# Side-chain swaps in a minibinder against a DUF6299 domain-containing protein

Target sequence: MSSRPALATAAGATLLLLAAGPAAPAEPYETVSVDPTGRVAADGAVTLSGTYRCTGGTGPVFVSSSVGQGSPTVKHGIGGTRAVCDGMDHRWENTGKPTPGHLKPGAARGEATLMELRPEGGLPLPRFHAAQQQDITLTEG

Starting binder: DLIKELKKLAKKEGISEQQAFQLKFFLKDIKKYIKKNPKLSKKEIKKLKKKFVEGVREIKRQAEKNNQ

In silico complex, binder last:
């Protein structure tokens, strides 16, 4: 019998410690993403989508999104939707009609935020849980 | 009324289209607060306006942070 897998058990114990130890506290907790592809319909309606995960909070949380083309300072708001902040991954999808003619199929810059309206002294104040900007492509449809 | 005054304060801050959607949600909750507190004193209204401007500026600050 070659050397006992006690080394493998000790390595297994080390591996078990690593598997147990890093799994819980290392999770990136709150995140929002924009899918690399969005849509622009013939009538000018733009649809963005993505994923998010959020936790905590004492007020409502919203996924708010925008998109721009050309100038880095010009961004068009594309709807917003109420988020579910239960620590699990969810998808979001926002549709809106920005000013006609400003958005066309092609390269664009998308953005999404998770914004809580947190009660502070009884008044709702914005608190941001996550945000992402992403190079995306708008496709006709 | 007070909501109209708050909208004027937000306009003075120069809100973009993205920030306007976020402001819409913020104002909706402020309206709920005002409805639940119909007898706000003059001091409480002044505090509300100050906190509202702070919230608008937080929305703007986040947008500037994302543009870096």
């Amino acid at each position: 019998m070659s050397s006992r897998p006690a080394l493998a058990t000790a390595a297994g114990a080390t591996l078990l410690l690593l598997a147990a130890g890093p799994a819980a506290p290392a999770e990136p907790y709150e995140t929002v993403s924009v899918d690399p592809t969005g849509r622009v319909a013939a009538d000018g309606a733009v649809t963005l989508s993505g994923t998010y995960r959020c936790t905590g909070g004492t007020g409502p949380v919203f996924v708010s999104s925008s998109v721009g083309q050309g100038s880095p300072t010009v961004k068009h708001g594309i709807g917003g939707t109420r988020a579910v902040c239960d620590g699990m991954d969810h998808r979001w999808e926002n549709t809106g009609k920005p000013t006609p003619g400003h958005l066309k199929p092609g390269a664009a810059r998308g953005e999404a935020t998770l914004m809580e309206l947190r009660p502070e002294g009884g008044l709702p104040l914005p608190r941001f849980h996550a945000a992402q900007q992403q190079d995306i492509t708008l496709t006709e449809g | 009324d007070l909501i109209k005054e708050l909208k004027k304060l937000a306009k003075k801050e120069g809100i973009s289209e993205q920030q306007a959607f976020q402001l819409k949600f913020f104002l909706k909750d402020i309206k709920k607060y005002i409805k639940k507190n119909p007898k706000l004193s003059k001091k409480e209204i002044k505090k509300l306006k100050k906190k509202f401007v702070e919230g608008v500026r937080e929305i703007k600050r986040q947008a500037e942070k994302n543009n870096q």

All structures and binding effects described here are computed predictions, not measurements.

## Q22E and D29E

What is modeled first is Q22E with D29E, both in the binder's second helix, and the pair appears to impair binding. In the starting baseline, Q22 rests against target S64, M115 and F128 and hydrogen-bonds to T113, while D29 lies against target L117 and P124.

The variant docks differently. E22 now hydrogen-bonds to target S66, touches K75 and sits near the like charge of E111, while E29 moves to target F62. Charge repulsion may contribute, but neither swap can be blamed alone.

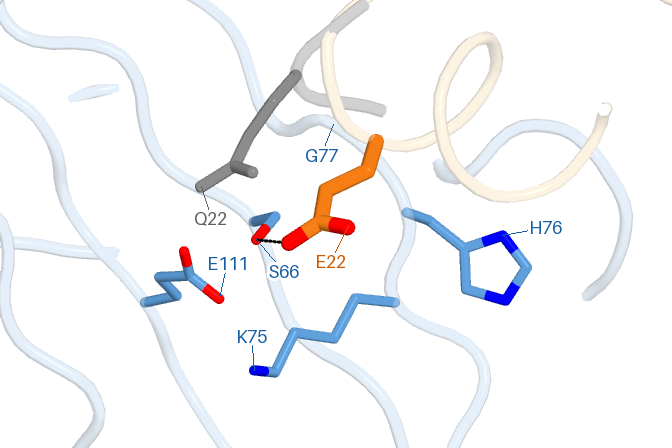
Q22E near target S66, K75 and E111, with the designs superimposed, the old side chain gray, the new one orange and target residues blue. The close-ups each come from a single predicted structure, whose polar contacts are dashed; the text counts only contacts that most of the models share.

## Q22E and Q62M

For Q22E with Q62M, the model expects binding to fall. E22 keeps the glutamine's contacts, and M62, in the third helix, meets target F128 just as Q62 does. Elsewhere, binder Q18 leaves target S66 and binder E58 leaves target P126. The swapped residues' own contacts do not explain the decline.

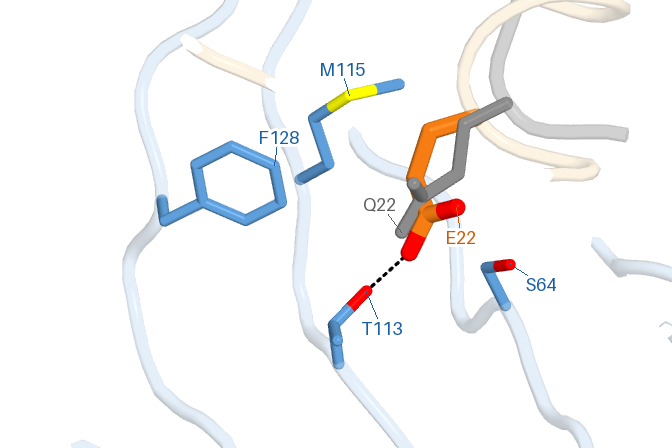
Q22E among target S64, T113, M115 and F128.

## Q22E and N66L

The predicted affinity conferred by Q22E with N66L exceeds that of the baseline. E22 again preserves the glutamine's contacts, and binder Q18 again leaves target S66. Near the end of the third helix, N66 hydrogen-bonds to target E111 and, through the backbone, to Q133. L66 gives up those bonds but lies along target E111, A131, Q132 and Q133.

Broader nonpolar contact may outweigh exposed hydrogen bonds, for which water competes, although leucine is not tested alone. Both swaps enter the baseline.

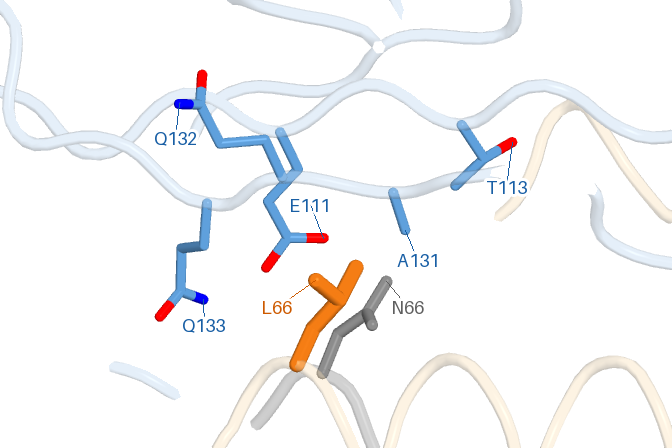
N66L beside target E111, A131, Q132 and Q133.

## F25N

For the F25N variant, binding probably deteriorates sharply. In the baseline's second helix, F25 lays its ring against target F62 and G80. Glycine has no side chain, so it leaves room for a flat ring to approach the strand. Small, polar asparagine is presumably a poor substitute, and the variant has no reliably predicted position on the target.

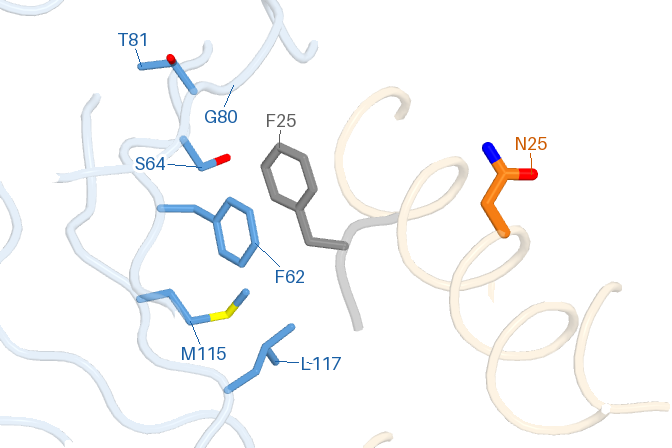
F25N near target F62 and G80, with the designs superimposed.

## E22D and I59E

The next design combines E22D with I59E, which appears to impair binding severely. No dependable complex emerges, so only the old contacts offer clues. Aspartate may be too short to reach target T113 as E22 does. In the third helix, glutamate puts a charge where I59 meets the nonpolar target residues P126 and F128. Either swap could be responsible.

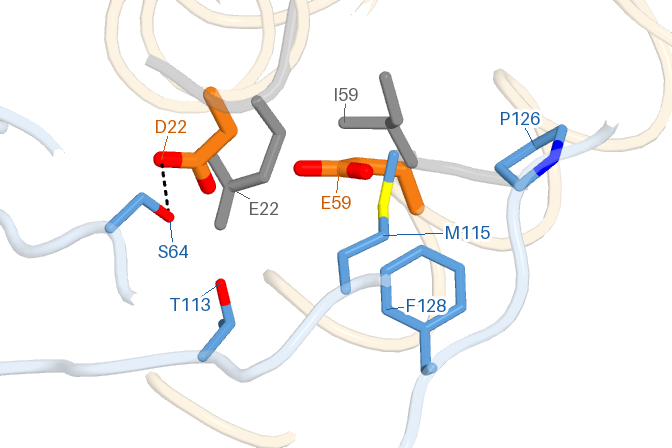
E22D and I59E with target S64, T113, M115, P126 and F128.

## L48F and G55A

For L48F with G55A, the model expects binding to fall steeply. Both lie in the third helix, where L48 touches target L123 and G55 only grazes target L125 and P126. Each swap adds bulk, which might crowd this stretch of the target or disturb the binder's own packing. The variant's placement is too uncertain to tell.

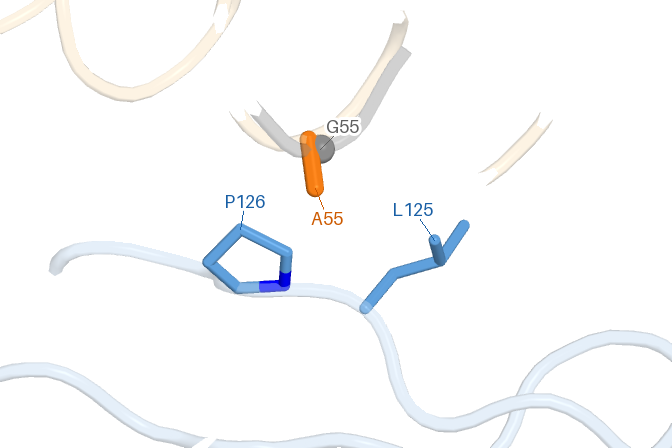
G55A next to target L125 and P126.

## F25G

The predicted affinity conferred by F25G trails far behind that of the baseline, and no credible docked arrangement is found. Glycine removes the ring that covers target F62 and G80, and it also tends to destabilize helices. Together with F25N, this suggests that the position needs a large nonpolar side chain.

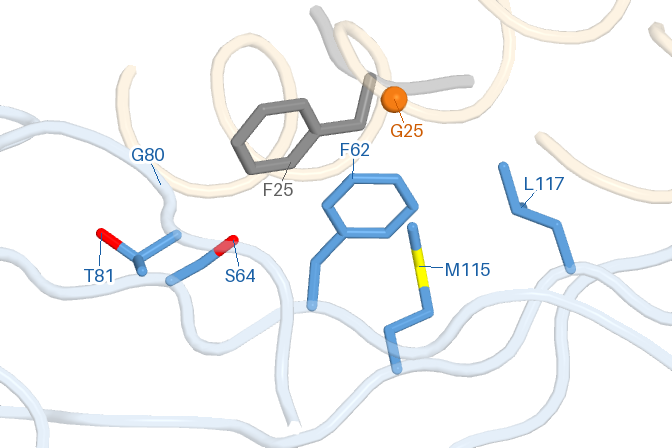
F25G facing target F62 and G80.

## Y33Q and E58Y

For the variant with Y33Q and E58Y, binding probably deteriorates greatly. Y33, in the second helix, covers target G122 and L123, while E58, in the third, lies against target P126 and F128. One swap removes an aromatic surface and the other introduces a bulky ring. Without a trustworthy model of the complex, their effects cannot be separated.

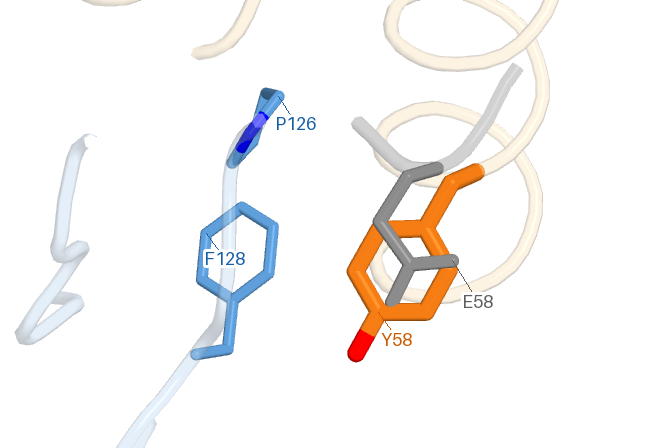
E58Y near target P126 and F128, with the designs superimposed.

## Q18K and E22A

Modeled here is Q18K with E22A, and the pair appears to impair binding. Binder Q18, in a loop, only brushes target G77, and K18 is similarly loose against target K75, H76 and G77. A22 retains target M115 and makes a backbone hydrogen bond to S64, but loses F128 and the bond to T113.

Binder F21 gains contact with target G80, and binder I59 with target M115, evidently without compensating. Lost reach at position 22 is a plausible cause, though lysine may contribute.

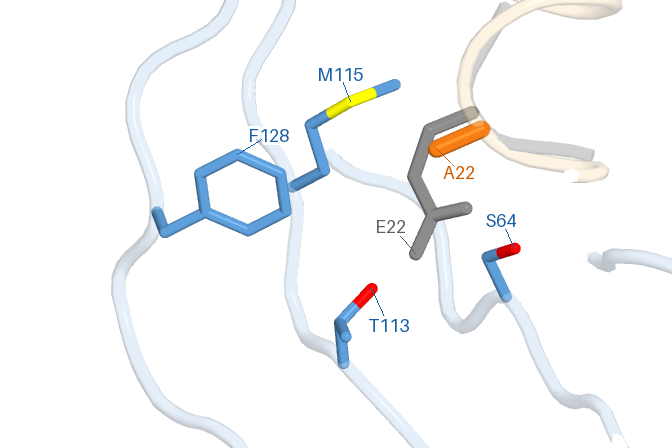
E22A among target S64, T113, M115 and F128.

## D29E and L48I

For D29E with L48I, the model expects binding to drop a long way. The binder shifts on the target: E29 meets target F62 instead of L117 and P124, while I48 extends from target L123 to P124 and P126. Wider contact at one residue is thus no assurance of a better interface. The contacts do not reveal what drives the shift.

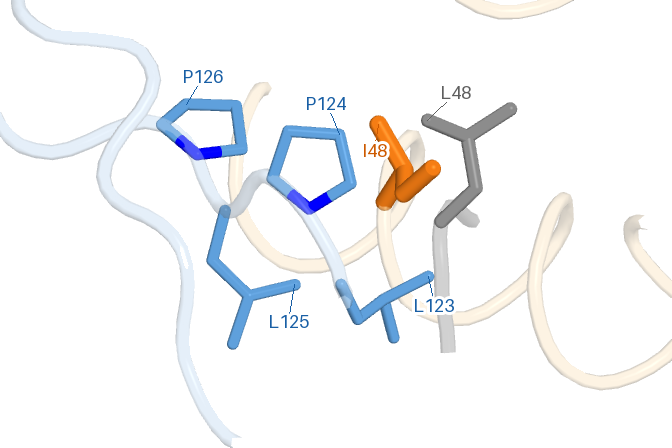
L48I beside target L123, P124, L125 and P126, with the designs superimposed.

## L48I and Q62I

The predicted affinity conferred by L48I with Q62I roughly equals that of the baseline. I48 touches target L123 as leucine does, and I62 takes over the glutamine's contact with target F128. Isoleucine therefore seems tolerable at position 48, at least in this pairing. Neither swap is kept.

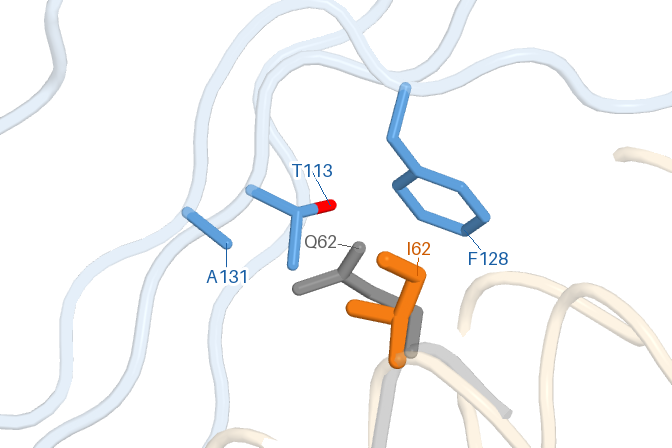
Q62I near target T113, F128 and A131.

## D29E and Q62Y

For the variant with D29E and Q62Y, binding probably improves. The longer E29 keeps target L117 and P124 and also reaches P60. Y62 stays on target F128 and extends to A131. Binder Y33 also gains target P124, and binder I59 gains target M115.

Both new side chains appear to widen an existing patch, but the credit cannot be divided. Since the earlier designs containing D29E dock differently and fare worse, its effect seems to depend on its companions. Both swaps join the baseline.

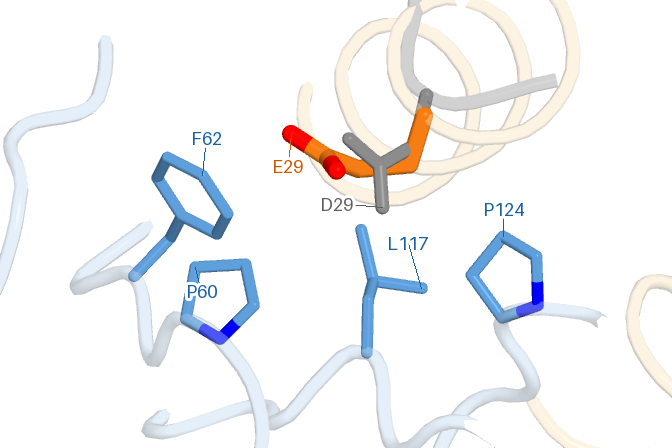
D29E with target P60, F62, L117 and P124.

## F25Q and F26R

This design pairs F25Q with F26R, which appears to impair binding heavily. Q25 keeps target F62 but loses G80. Next door, F26 lies among target L117, L125 and P126, whereas R26 loses L125 and hydrogen-bonds to the backbone of P124.

Binder F21 and E22 adjust toward target S64, while binder E29 and Y33 lose target P60 and P124, respectively. New hydrogen bonds apparently cannot repay the loss of aromatic packing on this nonpolar surface.

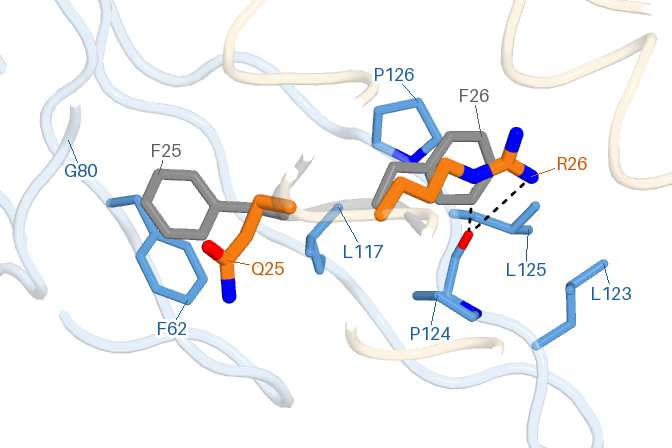
F25Q and F26R against target F62, G80, L117, P124, L125 and P126.

## F21W and E22Y

For F21W with E22Y, the model expects binding to fall markedly. F21, in the second helix, lies over target G77 and G79, whereas W21 loses G79 and hydrogen-bonds to S64. Y22 replaces an unfavorable charge near target E111 with a hydrogen bond to it, but gives up S64 and the bond to T113.

Binder F25 slides from target F62 toward S64 and M115. Binder Q18 loses a backbone hydrogen bond to target G77, and binder E29 loses target P60. The larger rings may be displacing their neighbors.

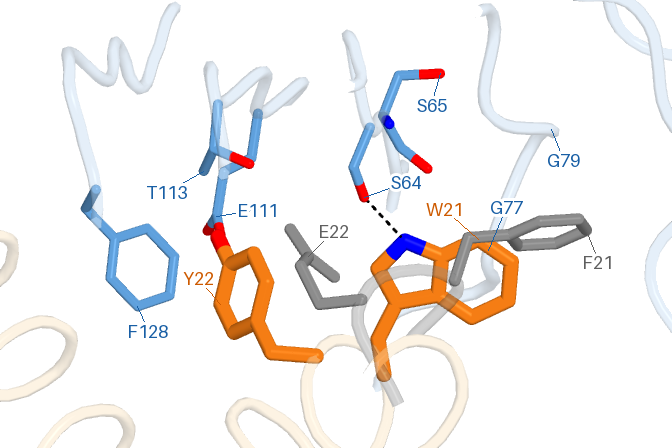
F21W and E22Y near target S64, G77, G79, E111, T113 and F128.

## I59V

The predicted affinity conferred by I59V falls far short of the baseline's. Valine, one carbon smaller, still touches target P126 and F128 but no longer reaches M115. Farther away, binder Q18, E29 and Y33 lose their respective links to target G77, P60 and G122. The full length of isoleucine may help seat the whole binder.

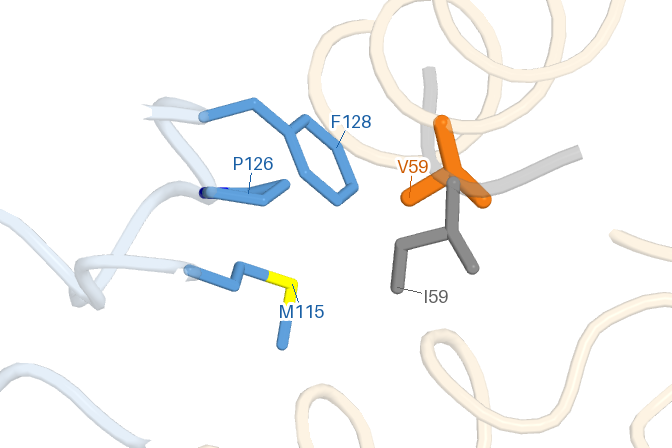
I59V against target M115, P126 and F128.

## Y62M

For the Y62M variant, binding probably improves. M62 touches target F128 and A131, just as tyrosine does, and binder L66 gains a backbone hydrogen bond to target Q133. Flexible methionine may let the end of the helix settle more closely. The earlier decline with Q22E and Q62M occurs without E29 or L66, so context may matter here too. The swap is kept.

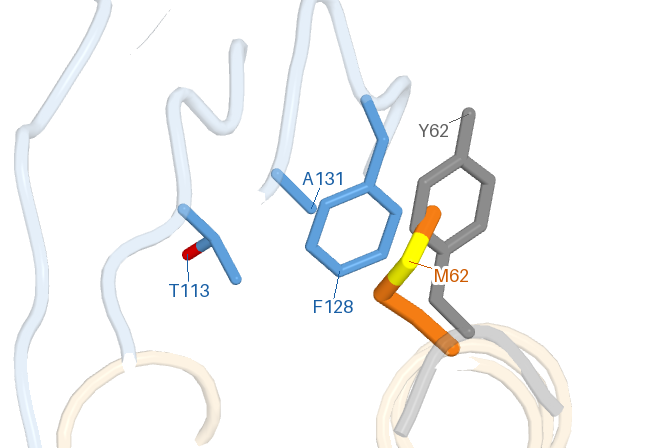
Y62M near target T113, F128 and A131.

## What the target asks of a binder

The best design carries Q22E, D29E, Q62M and N66L. Its complex is predicted with confidence, and it is expected to bind far better than the starting binder.

Final binder: DLIKELKKLAKKEGISEQQAFELKFFLKEIKKYIKKNPKLSKKEIKKLKKKFVEGVREIKRMAEKLNQ

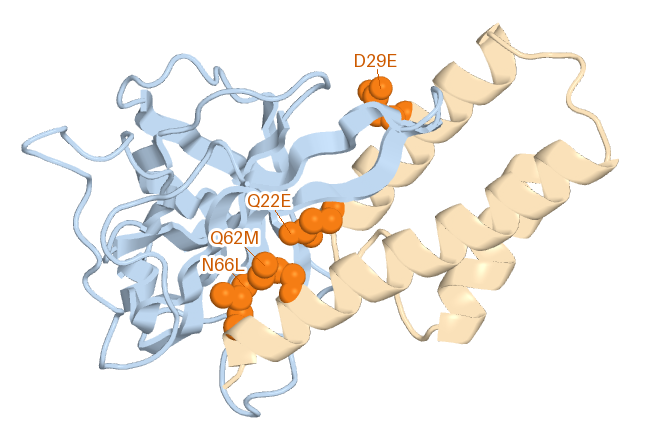
The final complex, with the target pale blue, the binder pale orange and side chains that differ from the start shown as orange spheres.

The predictions favor a largely nonpolar interface laid across the target's strands. The clearest requirements, each supported by single swaps, are the ring of binder F25 over target F62 and G80, and the reach of binder I59 to target M115, P126 and F128. Paired swaps also support keeping binder F21 over target G77 and G79, F26 against target L117, L125 and P126, and Y33 beside target G122 and L123.

Around this core, the models favor a long, slender polar residue at binder position 22 that reaches target T113, and an aliphatic one at 48 against target L123. Methionine at 62 suits target F128 and A131, and leucine at 66 suits the strand from target A131 to Q133. Glutamate at 29 fits when it spans target P60, L117 and P124.

The predictions argue against shrinking the core side chains or making them polar, even for a new hydrogen bond. They also disfavor enlarging binder positions 21 and 22 together, or 48 and 55 together.